User: My starting design is a nanobody against a PaaI family thioesterase from Phenylobacterium sp. How does it sit?

Target: MTREEQLRAFLDRSPYLRFLGMTAGLAGDEVTSVLPFSPHLIGNTLQPSLHGGVIGAFLETTALAQLALTQPADRKPRTLDITIEYLRPGRALTTYARADLRKVGRRVANVQVEAWQETRSQPVAALRGHFILAED

Nanobody: ELQLVESGGGLVQAGGSLTVSCAASGRTSDIFLMGWSRQAPGKERELVAVITDLGITKYADTVKGRFTISRDNAKNTLYLQMNSLKPEDTAMYYCAALILGDEPREYWGQGTQVTVSG

A model of the two together, with the target as the first chain:
Amino acid sequence: MTREEQLRAFLDRSPYLRFLGMTAGLAGDEVTSVLPFSPHLIGNTLQPSLHGGVIGAFLETTALAQLALTQPADRKPRTLDITIEYLRPGRALTTYARADLRKVGRRVANVQVEAWQETRSQPVAALRGHFILAED
Amino acid sequence: ELQLVESGGGLVQAGGSLTVSCAASGRTSDIFLMGWSRQAPGKERELVAVITDLGITKYADTVKGRFTISRDNAKNTLYLQMNSLKPEDTAMYYCAALILGDEPREYWGQGTQVTVSG
């Protein structure tokens, strides 16, 4: 199974992809998650910005997607714990995210994810956390 | 440089069908995702449909079941087949493409007008 096929399989199984309208692609070995802008993603009509729950789910799914490519195709990494920092209001723009796999052990991985809109050096949110890779 | 040119817009009666096209030229081999957005006068731009290089499609709820996005990679052309058109589908339809890389870049066309009467 190619990396592209593994990513597609992950995306097909993710309930958040259908709800959020997000997708992802590969540039080399790196997953880039994409959340195209849609008005229903606005969390505050008085201050138009992306809903915080949307950003959180987007970050978490990005970590899981990148980790899924390090595992056998029938394995599904699971979240153990996460901390999310909301750094800037998410504007009504397309949002991108990429994961940095800080350490990938046999059972647990440490991952950081940043989400950004216009400029990657100015992220709107970040996730740090640990993920379970294998149980058995 | 990537350039996008839409075509196929026009006037159509409610209940009718229309296909709009978007021809891409330049860095077409790097395109990850293409899509259609629309903007009616006095309203915000609305995502209509997207298709990825993996063939994953997604549609706005307002057009699901009526519109079909497709992509001909050999011709670098994106299509939107619009069936059962309604007056509220009247808008300027914009083609967009996304190239990934170190910094993702969005490219937009100039738009093609679709007007649904009746």
């Amino acid at each position: 199974m190619t990396r592209e096929e593994q990513l597609r399989a992950f995306l097909d199984r993710s309930p958040y992809l259908r709800f959020l309208g997000m997708t992802a692609g590969l540039a080399g070995d790196e997953v880039t998650s994409v959340l195209p802008f849609s008005p229903h993603l606005i969390g505050n009509t008085l201050q138009p910005s992306l809903h915080g729950g949307v950003i959180g789910a987007f970050l978490e799914t990005t970590a899981l997607a990148q980790l899924a490519l390090t595992q056998p195709a029938d394995r599904k990494p699971r979240t153990l714990d996460i901390t999310i920092e909301y750094l800037r209001p998410g504007r009504a723009l397309t949002t991108y995210a990429r994961a940095d796999l800080r350490k990938v052990g046999r059972r647990v991985a440490n991952v950081q994810v940043e989400a950004w809109q216009e400029t990657r050096s100015q992220p709107v949110a970040a996730l740090r956390g640990h993920f379970i890779l294998a149980e058995d | 440089e990537l350039q996008l040119v839409e075509s196929g817009g026009g006037l159509v009666q409610a209940g009718g069908s229309l296909t709009v096209s978007c021809a891409a030229s330049g860095r077409t081999s790097d395109i990850f995702l293409m899509g259609w957005s629309r903007q009616a006068p006095g309203k915000e731009r609305e995502l209509v449909a997207v298709i990825t290089d993996l063939g994953i499609t997604k549609y706005a709820d307002t057009v699901k079941g009526r519109f079909t996005i497709s992509r001909d990679n050999a011709k670098n052309t994106l299509y939107l087949q619009m069936n059962s058109l309604k007056p509220e589908d009247t808008a300027m339809y914009y083609c967009a493409a996304l190239i990934l890389g170190d910094e993702p870049r969005e490219y937009w066309g100039q738009g093609t007008q679709v007007t649904v009467s009746g």

Reply: The structures and binding changes described here are computed, with no measurement to confirm them. Numbering is sequential along each chain, not by an antibody scheme.

The nanobody lies mainly across the target's strands. In CDR1, Phe32 rests on target Thr23, Ala24, Gly25 and Val34. CDR2 reaches target Arg8, Gly21 and Thr23. CDR3 covers target Gly25, Thr32, Val34, Tyr96 and Trp116, and hydrogen-bonds to target Thr94, Tyr96 and Arg98.

User: What does Leu33Gln do in the nanobody?

Reply: Leu33, in CDR1, has no lasting target contact. The substitution is predicted to stabilize the complex and is kept. Gln33 hydrogen-bonds to target Thr23, which probably outweighs Phe32 losing its packing there.

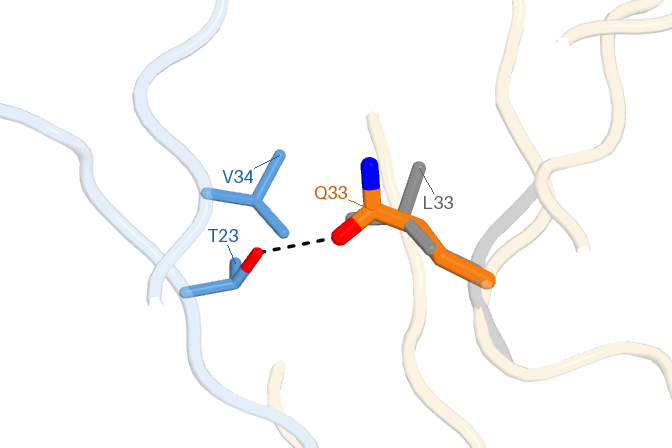
Leu33Gln beside target Thr23 and Val34, with the old side chain gray, the new one orange and target residues blue. In every panel, a dashed line is a polar contact in that particular model; only those that persist from model to model count as bonds in the text.

User: And Leu54Tyr/Gly101Gln/Glu103Thr?

Reply: Leu54 touches target Glu4 and makes a backbone hydrogen bond to target Arg8. Gly101 bonds likewise to target Arg98, and Glu103 to the backbone of target Arg120. Predicted binding is about unchanged, so the best design so far stands. Tyr54 lies against target Arg8 and bonds to target Ala24, while Leu100 takes over the bond to target Arg98, perhaps offsetting the lost contacts.

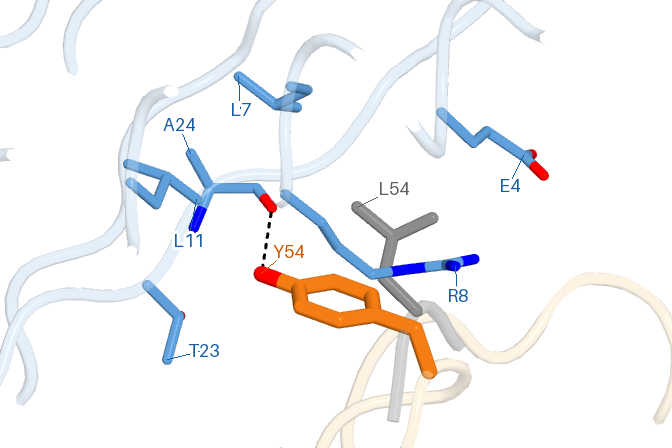
Leu54Tyr near target Glu4, Arg8 and Ala24.

User: What about Ile56Thr/Asp102Gly?

Reply: Ile56 in CDR2 grazes target Leu11, and the Asp102 backbone in CDR3 bonds to target Arg98. This mutant outperforms in silico and is carried forward. Gly102 keeps the bond and Thr56 has no steady partner, so the contacts leave the gain unexplained.

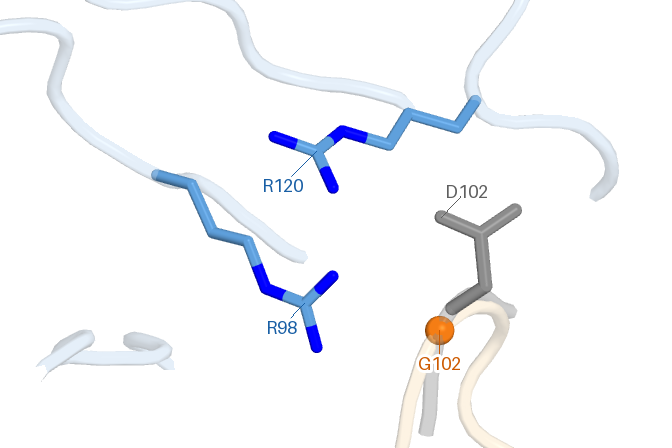
Asp102Gly with target Arg98 and Arg120.

User: How does Leu100Ala/Gly101Glu fare?

Reply: Leu100 sits on target Gly25 and Thr32, beside Gly101's bond to target Arg98. Predicted binding is far weaker, and the nanobody cannot be placed reliably. Alanine may leave a gap, or glutamate may strain the loop.

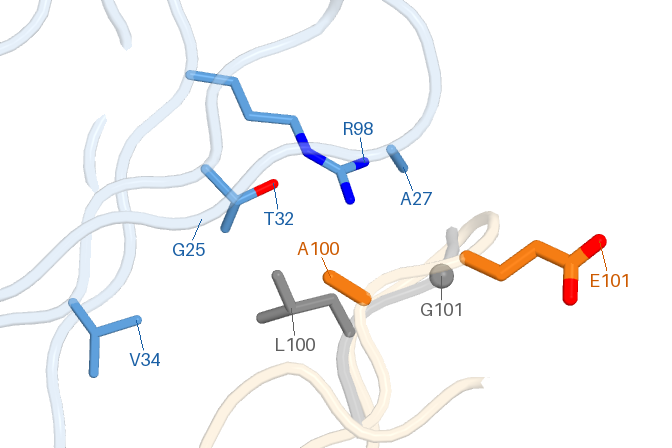
Leu100Ala/Gly101Glu near target Gly25, Thr32 and Arg98.

User: And Glu103Ala alone?

Reply: Glu103 bonds to the backbone of target Arg120. The predicted effect is negative. Alanine cannot make that bond, a likely cost that companion substitutions may have masked with Thr103.

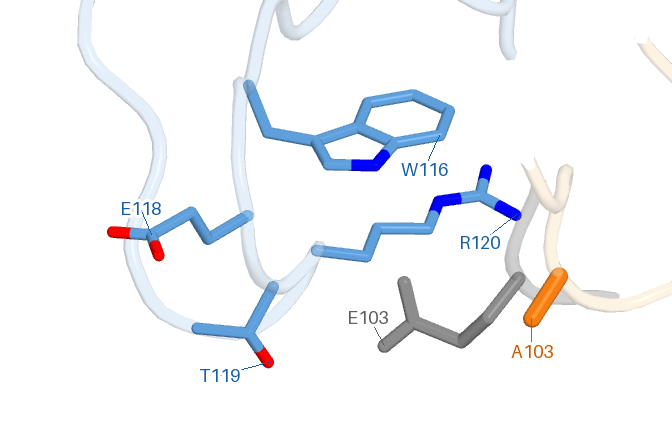
Glu103Ala beside target Trp116 and Arg120.

User: What happens with Leu54Ser/Lys58Asn/Gly102Asp?

Reply: Leu54 meets target Glu4 and Arg8, Lys58 brushes target Leu17, Met22 and Thr23, and Gly102 bonds to target Arg98. The calculation favors this mutant, making it the best design so far. Ser54 and Asn58 make only light contact, the restored Asp102 keeps the backbone bond, and framework Glu46 now meets target Pro39. Smaller CDR2 side chains may let the framework settle closer.

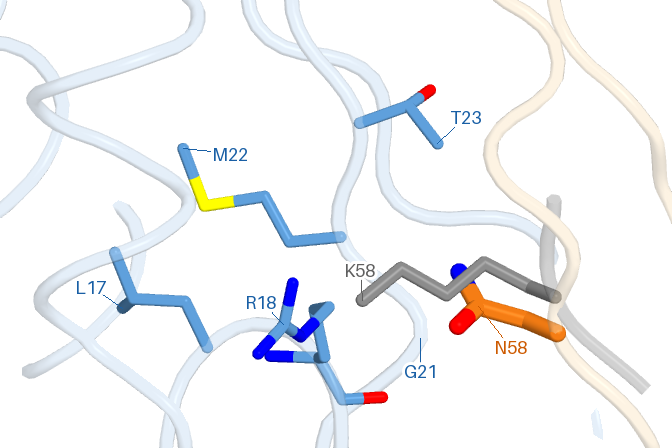
Lys58Asn near target Arg18, Gly21, Met22 and Thr23.

User: And Phe32Asp/Asn58Ser/Asp102Gly?

Reply: Phe32 covers target Thr23 through Gly25, Asn58 skims target Arg18 and Gly21 through Thr23, and Asp102 bonds to target Arg98. The mutant is predicted to destabilize the complex greatly, leaving no dependable arrangement. Burying a charge where the ring sat is a plausible cause.

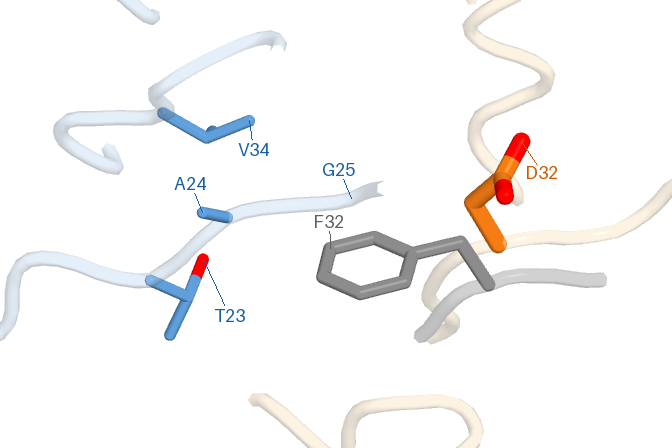
Phe32Asp with target Thr23, Ala24, Gly25 and Val34.

User: What about Thr52Gln/Asn58Met/Pro104Phe?

Reply: Thr52 rests on target Thr23, which Asn58 grazes, and Pro104 nestles against target Tyr96 and Trp116. The calculation strongly disfavors this mutant, and its placement is uncertain. Any of the larger side chains could crowd the interface.

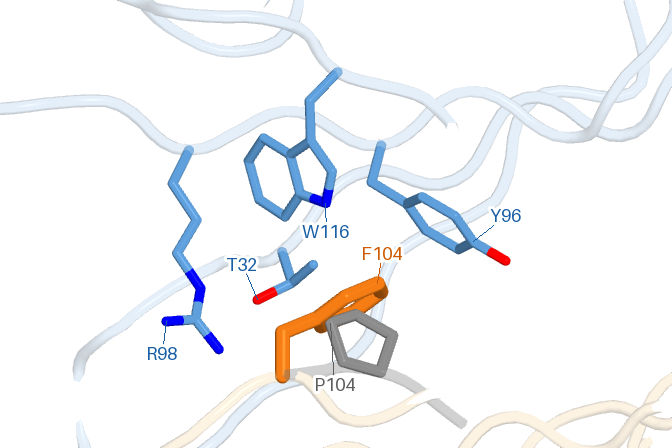
Pro104Phe beside target Tyr96 and Trp116.

User: And Gly101Met/Pro104Leu?

Reply: Gly101 bonds to target Arg98, and Pro104 meets that same aromatic pair. The mutant badly underperforms in silico, with no trustworthy model of its contacts. Glycine permits unusual backbone angles and proline restricts them, so replacing both may reshape CDR3.

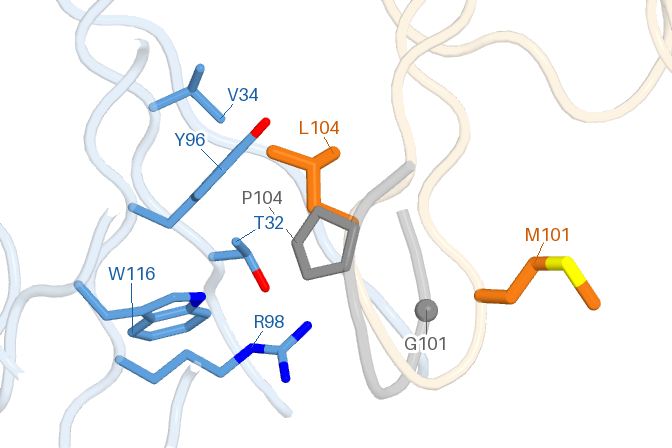
Gly101Met/Pro104Leu laid onto the earlier design's pose, with target Tyr96, Arg98 and Trp116.

User: What does Gln33Asn/Thr52Ser/Glu106Asp do?

Reply: Gln33 and Thr52 engage target Thr23, and Glu106 hydrogen-bonds to target Thr94. Predicted binding is much weaker, and no clear binding mode emerges. Each side chain loses a carbon, so similar chemistry may fall short of its partner.

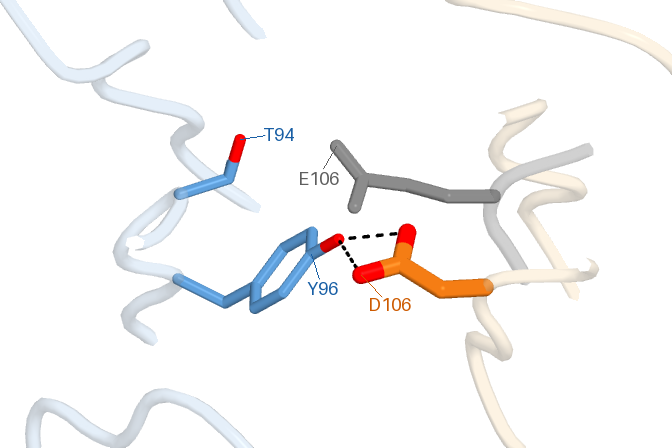
Glu106Asp near target Thr94 and Tyr96.

User: How about Phe32His/Thr52Ser/Asn58Trp?

Reply: All three positions border target Thr23, with Phe32 extending over target Ala24 and Gly25. The predicted effect is strongly negative. His32 bonds to target Thr23 and touches Ala24 there, Ser52 loses contact, and Trp58 gains packing and backbone hydrogen bonds along target Arg18 through Gly21. These additions apparently cannot replace the packing of Phe32 and Thr52.

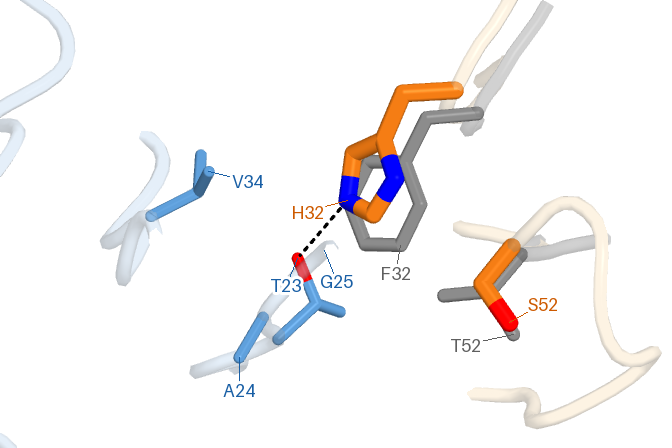
Phe32His/Thr52Ser with target Thr23, Ala24 and Gly25.

User: And Thr57Ile/Leu98Ile/Arg105Lys?

Reply: Nanobody Leu98 lies on target Val34 and Tyr96, while Thr57 and Arg105 lack steady partners. Predicted binding is stronger, and all three substitutions are kept. Ile98 stays on target Tyr96, which Lys105 brushes. Phe32 gains target Val34, Gln33 presses against target Thr23, and the Ser54 backbone bonds to target Arg8. This suggests a subtle reseating, though no single substitution can be credited.

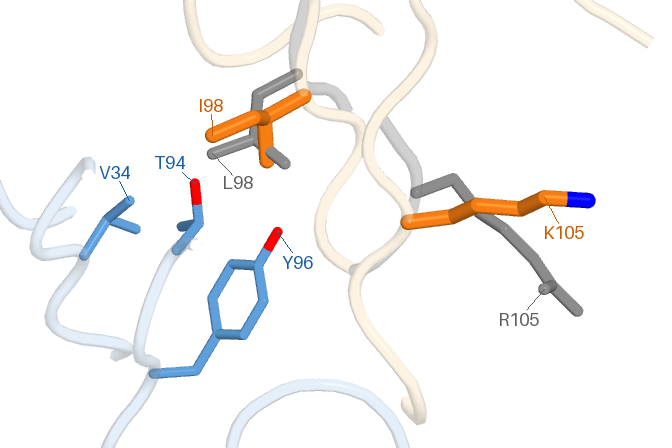
Leu98Ile/Arg105Lys near target Val34, Thr94 and Tyr96.

User: What about Phe32Leu/Ile98Val/Asp102Gly?

Reply: Phe32 covers target Ala24, Gly25 and Val34, Ile98 meets target Tyr96, and the Asp102 backbone bonds to target Arg98 and Arg120. The mutant is heavily disfavored by the calculation. Leu32 retains only target Ala24, and Val98 makes glancing contact. Asp53 gains a salt bridge to target Arg8, but Ser54, Gly101 and Glu103 lose hydrogen bonds. Smaller hydrophobic groups probably loosen the fit.

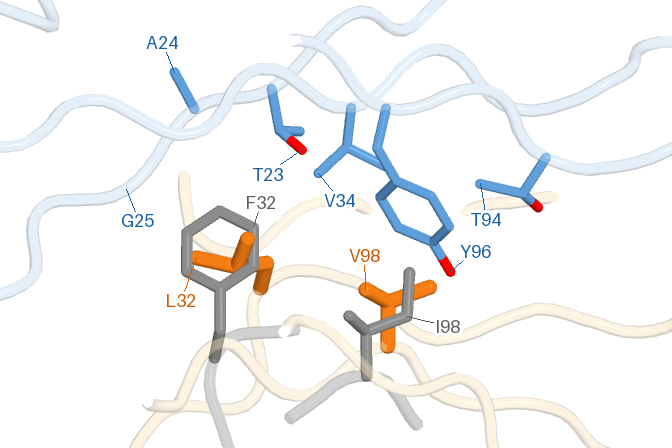
Phe32Leu/Ile98Val with target Ala24, Val34 and Tyr96.

User: And Pro104Phe by itself?

Reply: Pro104 sits against target Tyr96 and Trp116. The substitution is predicted to destabilize the complex severely, with no reliable placement. Proline's compact ring seems to suit a space that a phenyl group does not.

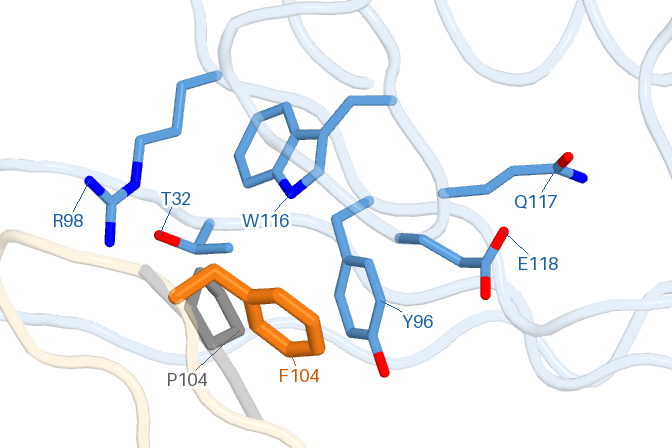
Pro104Phe among target Thr32, Tyr96, Arg98 and Trp116.

User: What does Thr56Tyr do?

Reply: Thr56 only grazes target Arg8. The predicted effect is roughly neutral, so threonine stays. Tyr56 lies on target Arg18 and Thr23, and both it and Asn58 hydrogen-bond to that arginine. Why these contacts bring no gain is unclear.

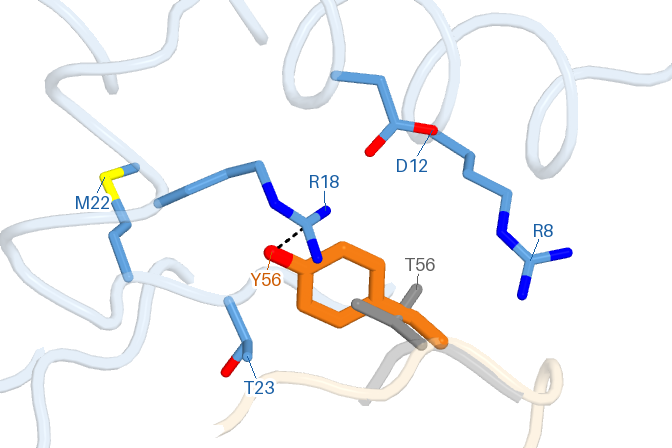
Thr56Tyr near target Arg8, Arg18 and Thr23.

User: And Ile98Thr/Leu100Thr/Glu103Arg?

Reply: Ile98 contacts target Tyr96, Leu100 target Gly25 and Thr32, and Glu103 target Arg120. Predicted binding is far weaker, and the geometry is unresolved. The threonines may weaken hydrophobic packing, while Arg103 could repel target Arg120.

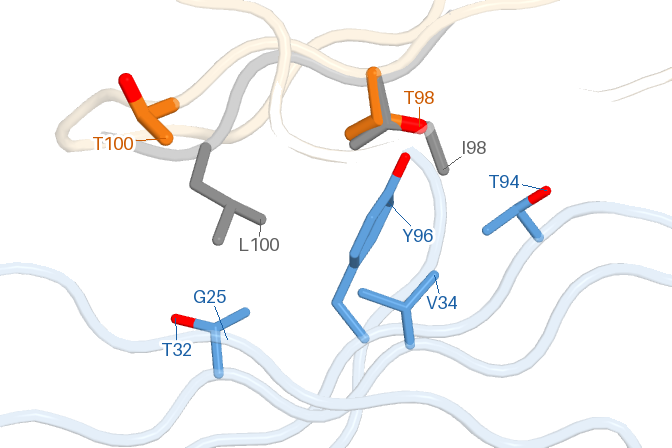
Ile98Thr/Leu100Thr laid onto the earlier design's pose, with target Gly25, Thr32 and Tyr96.

User: How does Pro104Leu fare alone?

Reply: Pro104 again starts against target Tyr96 and Trp116. The mutant underperforms in silico by a wide margin. Leu104 touches target Thr32 and Tyr96 but misses the tryptophan. Glu106 gains a bond to target Tyr96, while Phe32, Ser54 and Asp102 lose contacts, suggesting that the misfit spreads across the interface.

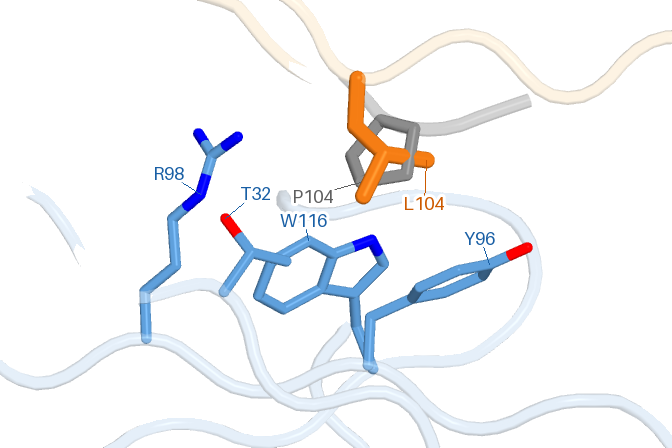
Pro104Leu with target Thr32, Tyr96 and Trp116.

User: And Ile98Leu/Gly101Ala/Glu103Asp?

Reply: These positions contact target Tyr96, Arg98 and Arg120, respectively. The calculation disfavors the mutant. Leu98 adds target Val34 and Ala101 keeps the backbone bond, but Asp103 loses contact, and Phe32 and Gln33 lose some packing. Aspartate may be too short to reach target Arg120.

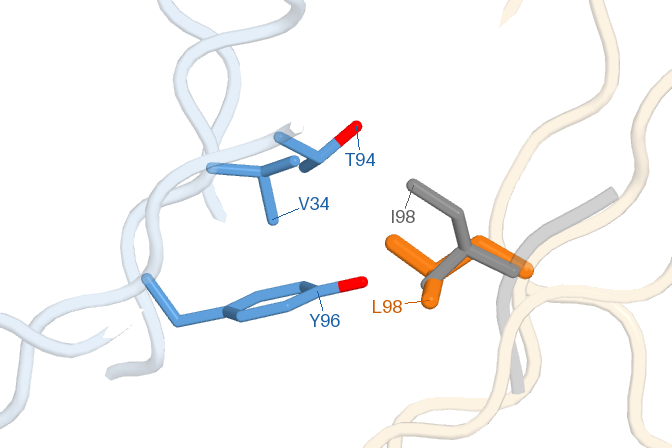
Ile98Leu beside target Val34, Thr94 and Tyr96.

User: Which design is best overall?

Reply: It carries Leu33Gln/Leu54Ser/Ile56Thr/Thr57Ile/Lys58Asn/Leu98Ile/Arg105Lys. Its predicted binding is far stronger than the starting design's, and its interface is modelled with confidence.

Sequence: ELQLVESGGGLVQAGGSLTVSCAASGRTSDIFQMGWSRQAPGKERELVAVITDSGTINYADTVKGRFTISRDNAKNTLYLQMNSLKPEDTAMYYCAAIILGDEPKEYWGQGTQVTVSG

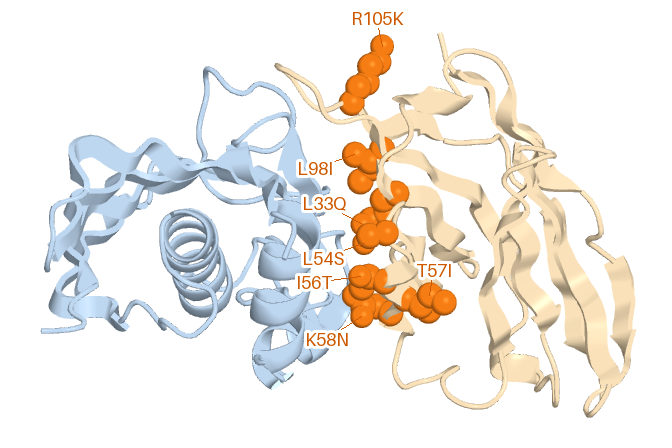
The whole final complex, with the target pale blue, the nanobody pale orange and side chains that differ from the start as orange spheres.

User: What does this target want from a binder?

Reply: The predictions favor close hydrophobic packing across its strands: aromatic Phe32 over target Ala24, Gly25 and Val34, isoleucine or leucine at 98 on target Tyr96, and Leu100 on target Gly25 and Thr32. Pro104, against target Tyr96 and Trp116, has the clearest support, since the others change only in combinations.

Around that core, they favor polar side chains with enough reach: Gln33 to target Thr23, Glu103 to target Arg120 and, less certainly, Glu106 to target Thr94. Thr52 adds packing on target Thr23, while backbone bonds link Ser54 to target Arg8, and Gly101 and Asp102 to target Arg98.

They disfavor bulk at 104, shortening Glu103, and combinations that shrink the hydrophobic core or make it polar. Extra aromatic contacts around target Arg18 bring no predicted gain in these mutants.